# A nanobody against the helices and loops of a PaaI thioesterase

The surface covered by this nanobody consists of two helical stretches and the loops that follow them, offering hydrophobic side chains, acidic groups and exposed backbone. It belongs to a PaaI family thioesterase from Phyllobacteriaceae.

Target sequence: MSADQSRLDAMKTFLAEAFAPWVKALNIEPVDVSEAGAVFRIPAGDNLARTGGIVCGQALSAIADTVGVLTLIGINDDGRIMTTVDMTTHFMRPVSTGDIEATVTILSNGRRMATARIDIRQVGSPKVCAGATCAYAYMG

Starting nanobody: QVQLVESGGGLVQVGGSLRLSCVVSGSFFGYFDMGWYRQAPGKRREMVADISFDGITKYAGSVKGRFTISRDNAKKTSYLQMNNVKPEDTGVYYCRLDTNSGYWGQGTQVTVSS

All structures and binding effects described here are computed predictions, not experimental measurements. Residues are numbered sequentially along each chain, without an antibody numbering scheme. Target residues are identified as such, and all others belong to the binder.

In the starting model, CDR1 presents F28, Y31 and F32 around target F14. Y31 also reaches target I73 and I81 and hydrogen-bonds to the backbone of target R80 and M82. In CDR3, T99, N100, S101 and Y103 hydrogen-bond to target E17. Each variant is built on and compared with the template, the best design so far, which is initially the starting nanobody.

## The CDR1 aromatics and the CDR3 hydrogen bonds

Variant 1 combines S27D, Y31V and G102A and is predicted to be strongly deleterious. The model finds no reliable placement for it. In the template, S27 and G102 only graze the target, whereas Y31 both packs and hydrogen-bonds. Valine lacks the reach and hydroxyl of tyrosine, which is a plausible cause, although D27 may also be repelled by target D77.

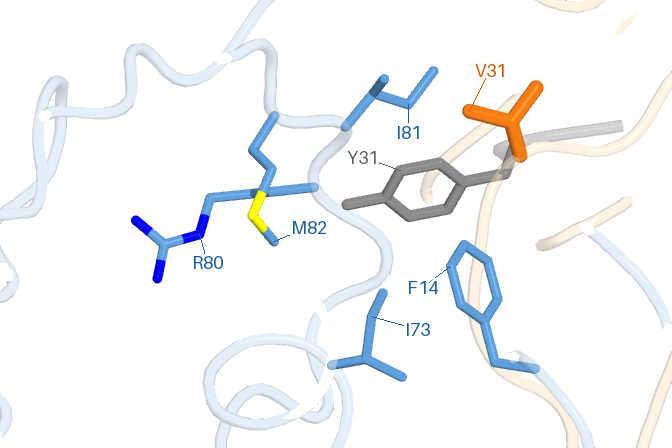
Y31V near target F14, I73 and I81, with the variant laid onto the earlier pose, the old side chain gray, the new one orange and target residues blue. Each close-up shows one of several predicted models, with close polar atoms joined by dashes; the text goes by what most predictions agree on, which may be fewer bonds.

Variant 2, with S27T, F32Q and N100K, is also predicted to be strongly deleterious, and its binding geometry is uncertain. Glutamine replaces a ring that rests on target F14, E17 and A18. Lysine replaces a compact amide that hydrogen-bonds to the backbone of target A16, E17 and F19. Either loss could matter.

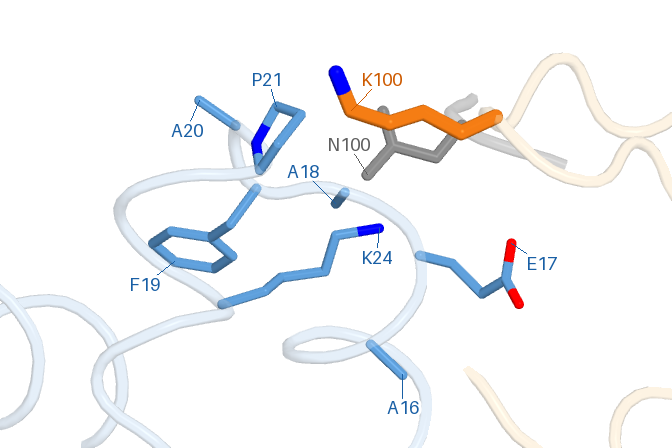
N100K beside the target stretch from A16 to P21.

For variant 3, M34T, I56S and T99P, the predicted effect is severely deleterious, with no dependable complex. M34 and I56 make no lasting target contact, but T99 hydrogen-bonds to target E17. Proline has neither a hydroxyl nor a backbone NH, and its ring may bend CDR3 out of position.

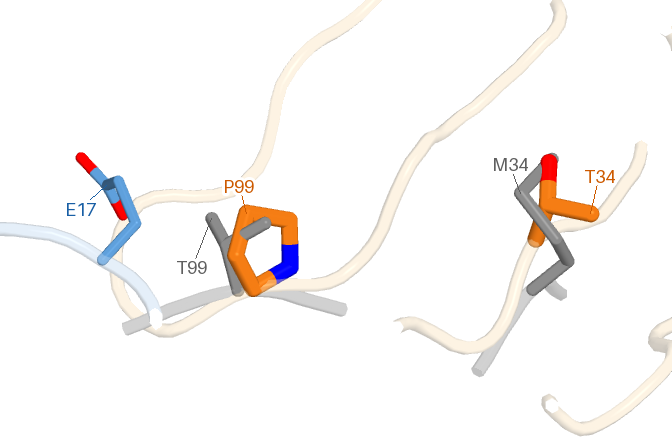
T99P and M34T, shown with target E17.

Y31L, F53I and N100A together make variant 4, which is predicted to be highly deleterious. Its docking is unresolved, so only the template's contacts offer clues. F53 merely brushes target I81, while Y31 and N100 bond to the target backbone in separate regions. Leucine and alanine side chains cannot make those bonds, so both regions may loosen at once.

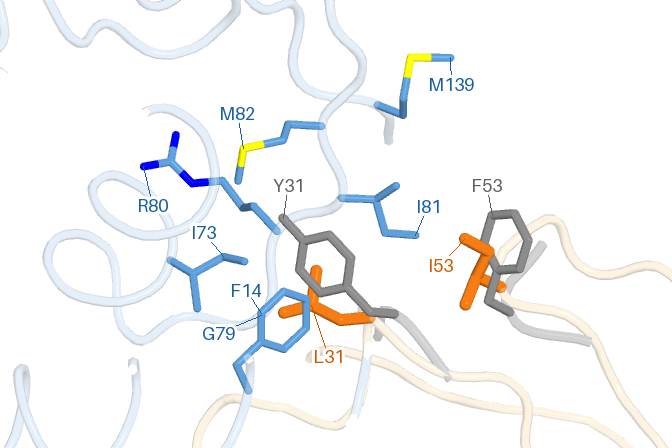
Y31L and F53I with target F14, I73 and the G79 to M82 segment.

Variant 5 carries F28Y, N100P and Y103V, a set predicted to be strongly deleterious. No trustworthy bound arrangement emerges. F28Y adds a hydroxyl to a ring lying on target T13 and F14. The other changes remove hydrogen-bond donors directed at target E17, including the backbone NH of N100, and may leave that carboxylate poorly partnered.

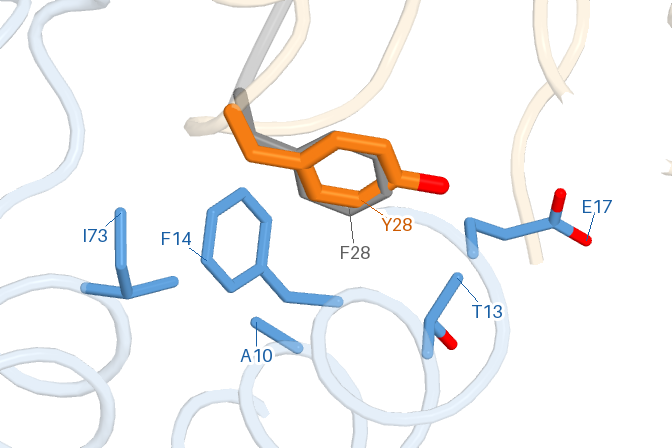
F28Y among target A10, T13, F14 and I73.

In variant 6, F28H, N100W and G102N are predicted to be deleterious. H28 keeps contact with target F14, gives up target T13, and both packs and hydrogen-bonds at target I73. W100 reaches target P21 and retains bonds to target E17 and F19, but loses those to the backbone of target A16 and E17. N102 makes no persistent contact. The added packing may be a poor exchange for the close polar fit of N100.

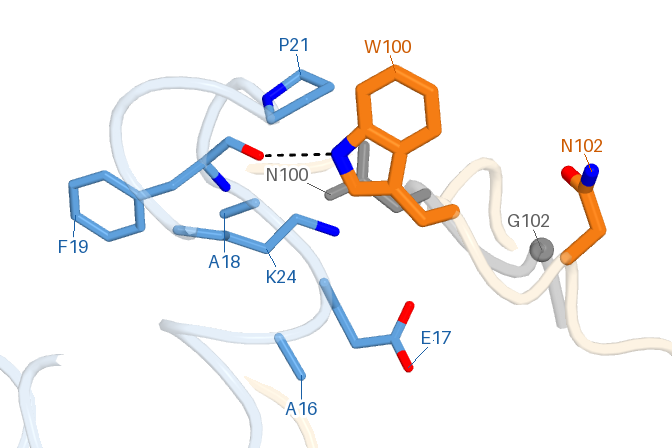
N100W and G102N near target A16, E17, F19 and P21.

Variant 7 introduces M34T, G55D and T99P and is predicted to be strongly deleterious, leaving the binder without a well-defined position. Of the replaced residues, only T99 steadily engages the target. Losing its bond to target E17 is a tempting explanation, but T99P comes with M34T both here and in variant 3, so their effects cannot be separated.

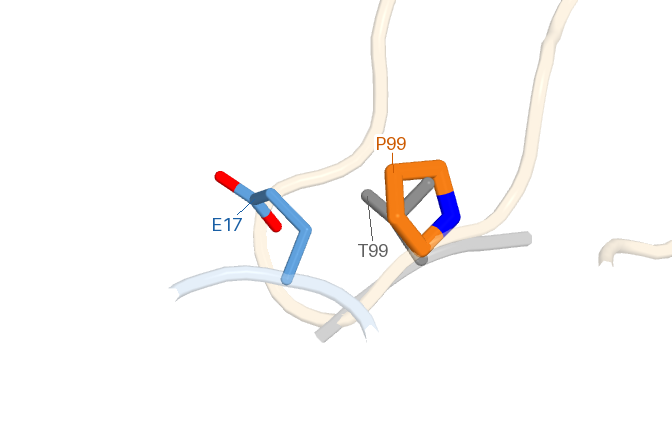
T99P next to target E17.

## CDR1 along the helix face

Variant 8 brings G26F, S27I and Y103W, and the combination is predicted to be beneficial. Where glycine makes no steady contact, F26 lies across target A10, T13 and F14. I27 settles against target A10, which serine only skims. W103 gives up the tyrosine's hydrogen bond but packs against target T13 as well as E17.

The unchanged F28 also trades target T13 for A10, M11 and G74, while Y31 loses its bond to target M82. Broader burial of the helix face by nonpolar side chains probably outweighs the lost bonds, though no single change can be credited. All three enter the template.

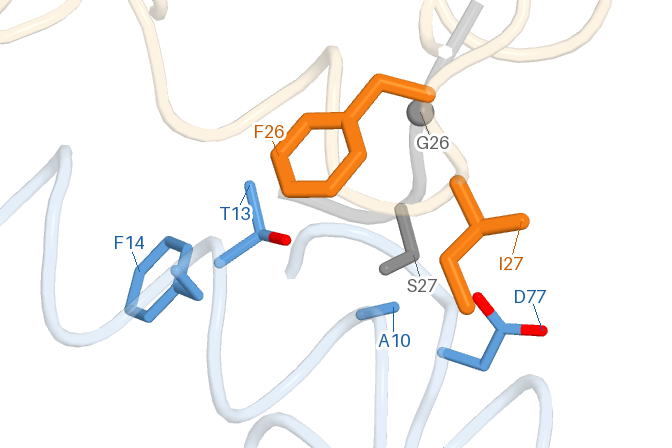
S27I and G26F with target A10, T13, F14 and D77.

Variant 9 adds F28L, Y31W and S101R, with a predicted effect that is strongly deleterious. L28 holds target F14 and I73 but no longer reaches target A10, M11 or G74. R101 keeps the backbone bond to target E17 and loses the side-chain one, and F26 and I27 leave target A10. W31 touches more of the target loop than tyrosine does, a reminder that extra contacts at one position need not improve the whole design.

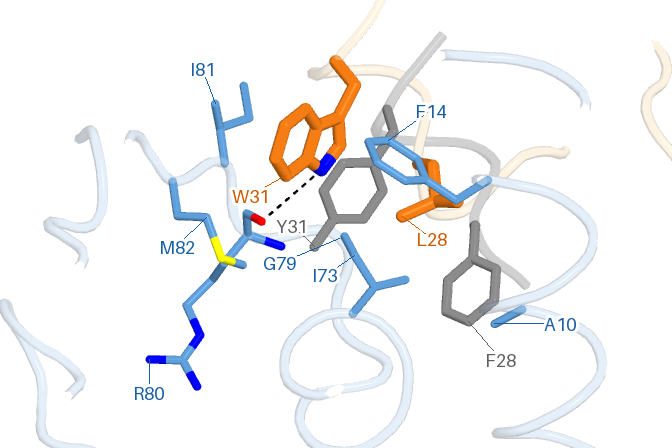
Y31W and F28L with target A10, F14, I73 and the G79 to M82 segment.

The changes I27V, Y31V and F53W in variant 10 are predicted to be highly deleterious. V31 retains only target I81, losing target F14, I73 and the bond to the R80 backbone. W53 loses contact with target I81, and V27 lies against target D78 instead of A10. F26 and F28 also lose helix contacts, suggesting that the CDR1 side chains help to position one another.

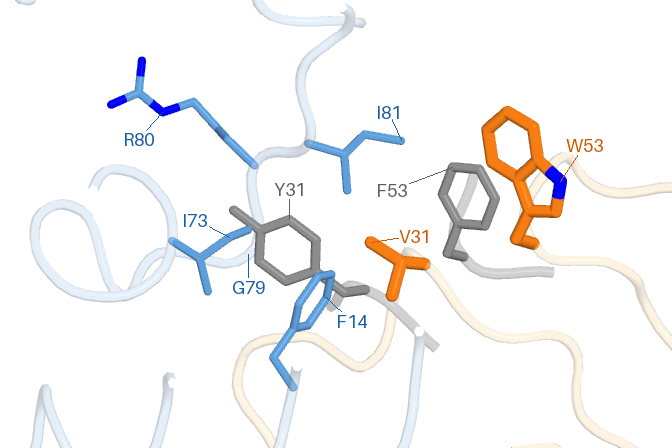
Y31V and F53W near target F14, I73, R80 and I81.

Variant 11, made of Y31N, F32Q and S101K, is predicted to be severely deleterious and cannot be placed reliably. Polar amides replace aromatic rings that cover target F14, probably leaving that hydrophobic patch poorly matched. Lysine might seem a natural partner for target E17, but it displaces a serine hydroxyl already bonded there.

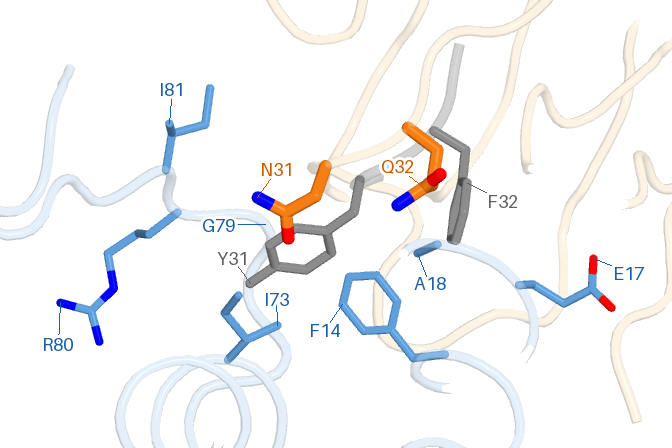
Y31N and F32Q around target F14, A18, I73 and I81.

## The loop around target G79 and the neighboring helices

With G30S, M34V and I56S, variant 12 is predicted to be beneficial. S30 forms a hydrogen bond to the backbone of target G79, where glycine has no lasting contact. A short hydroxyl side chain suits exposed loop backbone, so this bond is a plausible source of the gain. Positions 34 and 56 remain without steady target contacts but could act indirectly. This variant becomes the template.

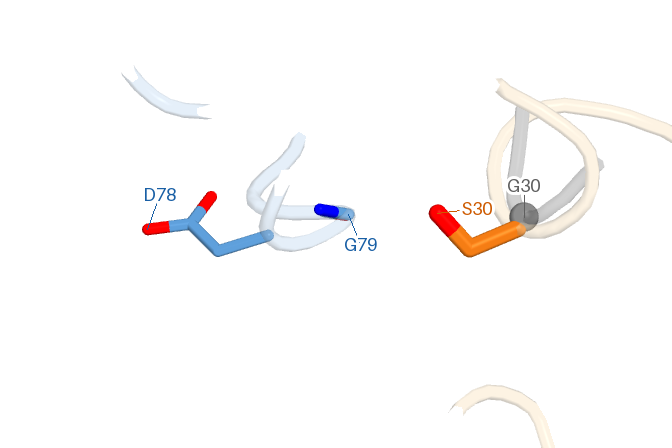
G30S beside target D78 and G79.

Variant 13 makes the changes S30T, Y31F and F32V, which are predicted to be strongly deleterious. No convincing complex is obtained. Threonine adds a methyl beside the bond to target G79, phenylalanine removes the hydroxyl from a ring now touching target F14, I73 and G79, and valine offers less surface to target F14 and A18. The first two changes look conservative, but their share of the loss is unknown.

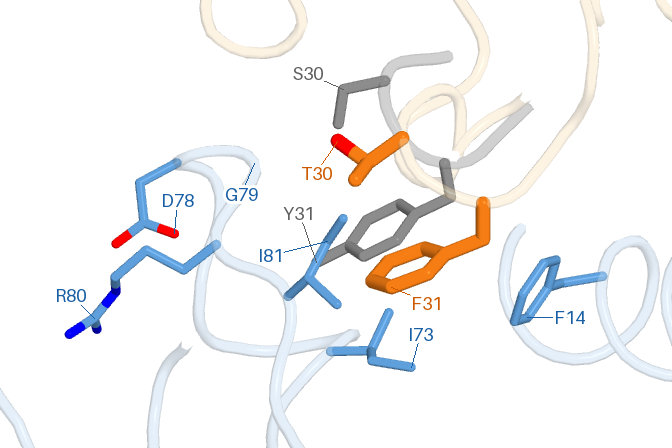
Y31F and S30T with target F14, I73 and the D78 to I81 loop.

A strongly deleterious effect is predicted for variant 14, which carries F26Q, N100Y and S101H. Q26 scarcely reaches the helix that F26 covers. Y100 keeps its main-chain bonds to target E17 but loses the bonds to target A16 and F19, while H101 still bonds to target E17. The binder shifts, and F28 leaves target M11, I73 and G74. Holding the glutamate alone therefore appears insufficient.

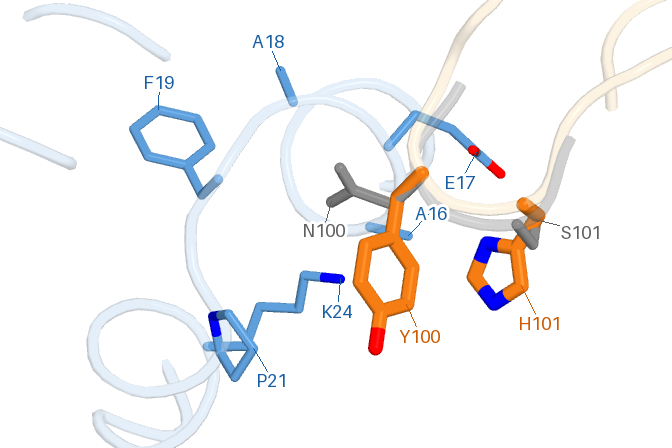
N100Y and S101H near target A16, E17, A18 and F19.

Variant 15 combines F53Q, D98K and G102N and is predicted to be beneficial. Q53 rests against target I81 as F53 does, and positions 98 and 102 have no steady target contact before or after. These contacts do not explain the gain. D98K might improve electrostatics near an acidic surface, but that is conjecture. All three changes are carried into the template.

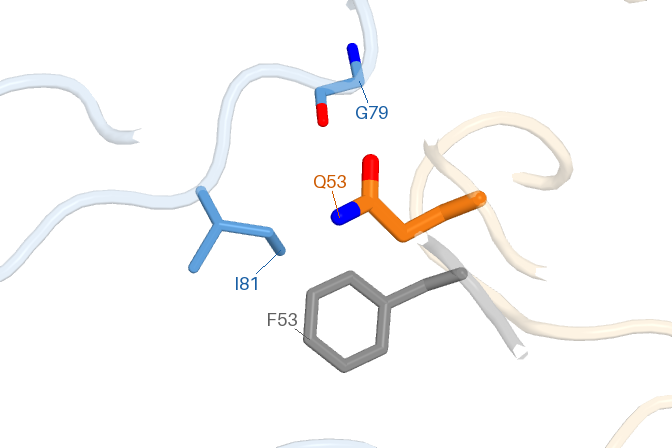
F53Q beside target G79 and I81.

In variant 16, F26M, F28M and N100R are predicted to be highly deleterious. M26 touches target E17 instead of A10, T13 and F14. M28 keeps only target F14 and I73 from the broad footprint of F28, and I27 loses target R7 and A10. R100 retains part of the polar network but drops, among others, the bond to target A16. Methionine is hydrophobic too, so ring shape may matter at positions 26 and 28.

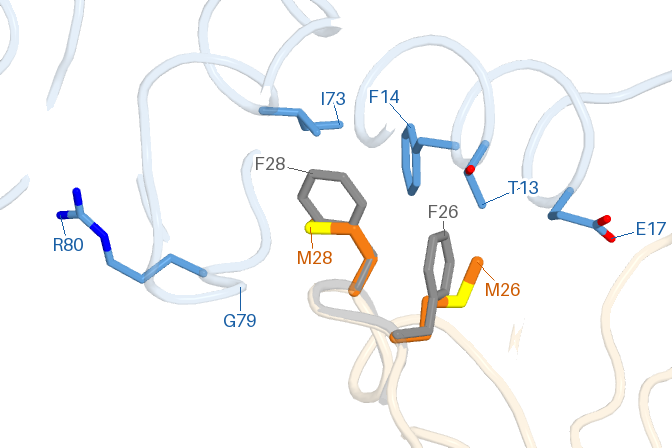
F28M and F26M near target T13, F14, E17 and I73, with the old binder laid onto the new pose.

Variant 17, with F26Y, I27L and S101A, is predicted to be deleterious. Y26 keeps only target T13, and L27 lies on target D77, D78 and G79 instead of R7 and A10. F28 loses target A10, M11 and G74. A101 preserves the backbone bond to target E17 but has no hydroxyl to offer it. These small changes seem to draw CDR1 toward the loop while thinning the CDR3 network, and the template stands.

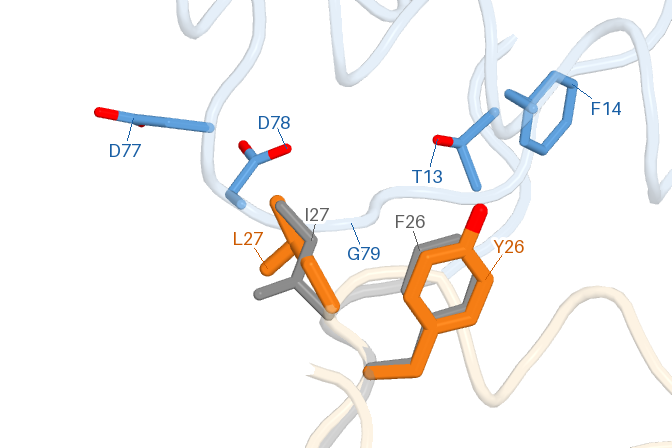
I27L and F26Y with target T13, F14 and D77 to G79, with the old binder laid onto the new pose.

## The interface as a whole

The best design is variant 15, predicted to be a large improvement on the start. It accumulates G26F, S27I, G30S, M34V, F53Q, I56S, D98K, G102N and Y103W, and its interface is modelled with confidence.

Final sequence: QVQLVESGGGLVQVGGSLRLSCVVSFIFFSYFDVGWYRQAPGKRREMVADISQDGSTKYAGSVKGRFTISRDNAKKTSYLQMNNVKPEDTGVYYCRLKTNSNWWGQGTQVTVSS

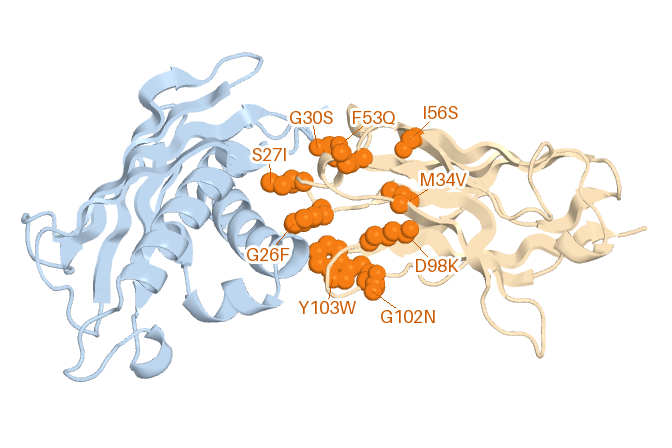
The final complex, with the target pale blue, the binder pale orange and side chains that differ from the start as orange spheres.

Because the changes always come in groups, preferences at single positions are inferences. On the helical surface, the predictions favor shaped hydrophobic side chains: F26 over target A10, T13 and F14, I27 against target R7 and A10, F28 between the helical stretches, and Y31 and F32 around target F14. Along the target loop from D77 to G79, they favor groups that can hydrogen-bond to backbone, as S30 and Y31 do, with Q53 alongside on target I81.

Around target E17, the predictions favor compact hydrogen-bonding residues, T99, N100 and S101, flanked by the ring of W103. They disfavor combinations that replace the CDR1 aromatics, even with similar residues, that put proline at position 99 or 100, or that exchange N100 or S101 for alanine or a bulky or basic side chain. The favored binder covers the hydrophobic patch at target F14 while satisfying target E17 and the backbone beside it.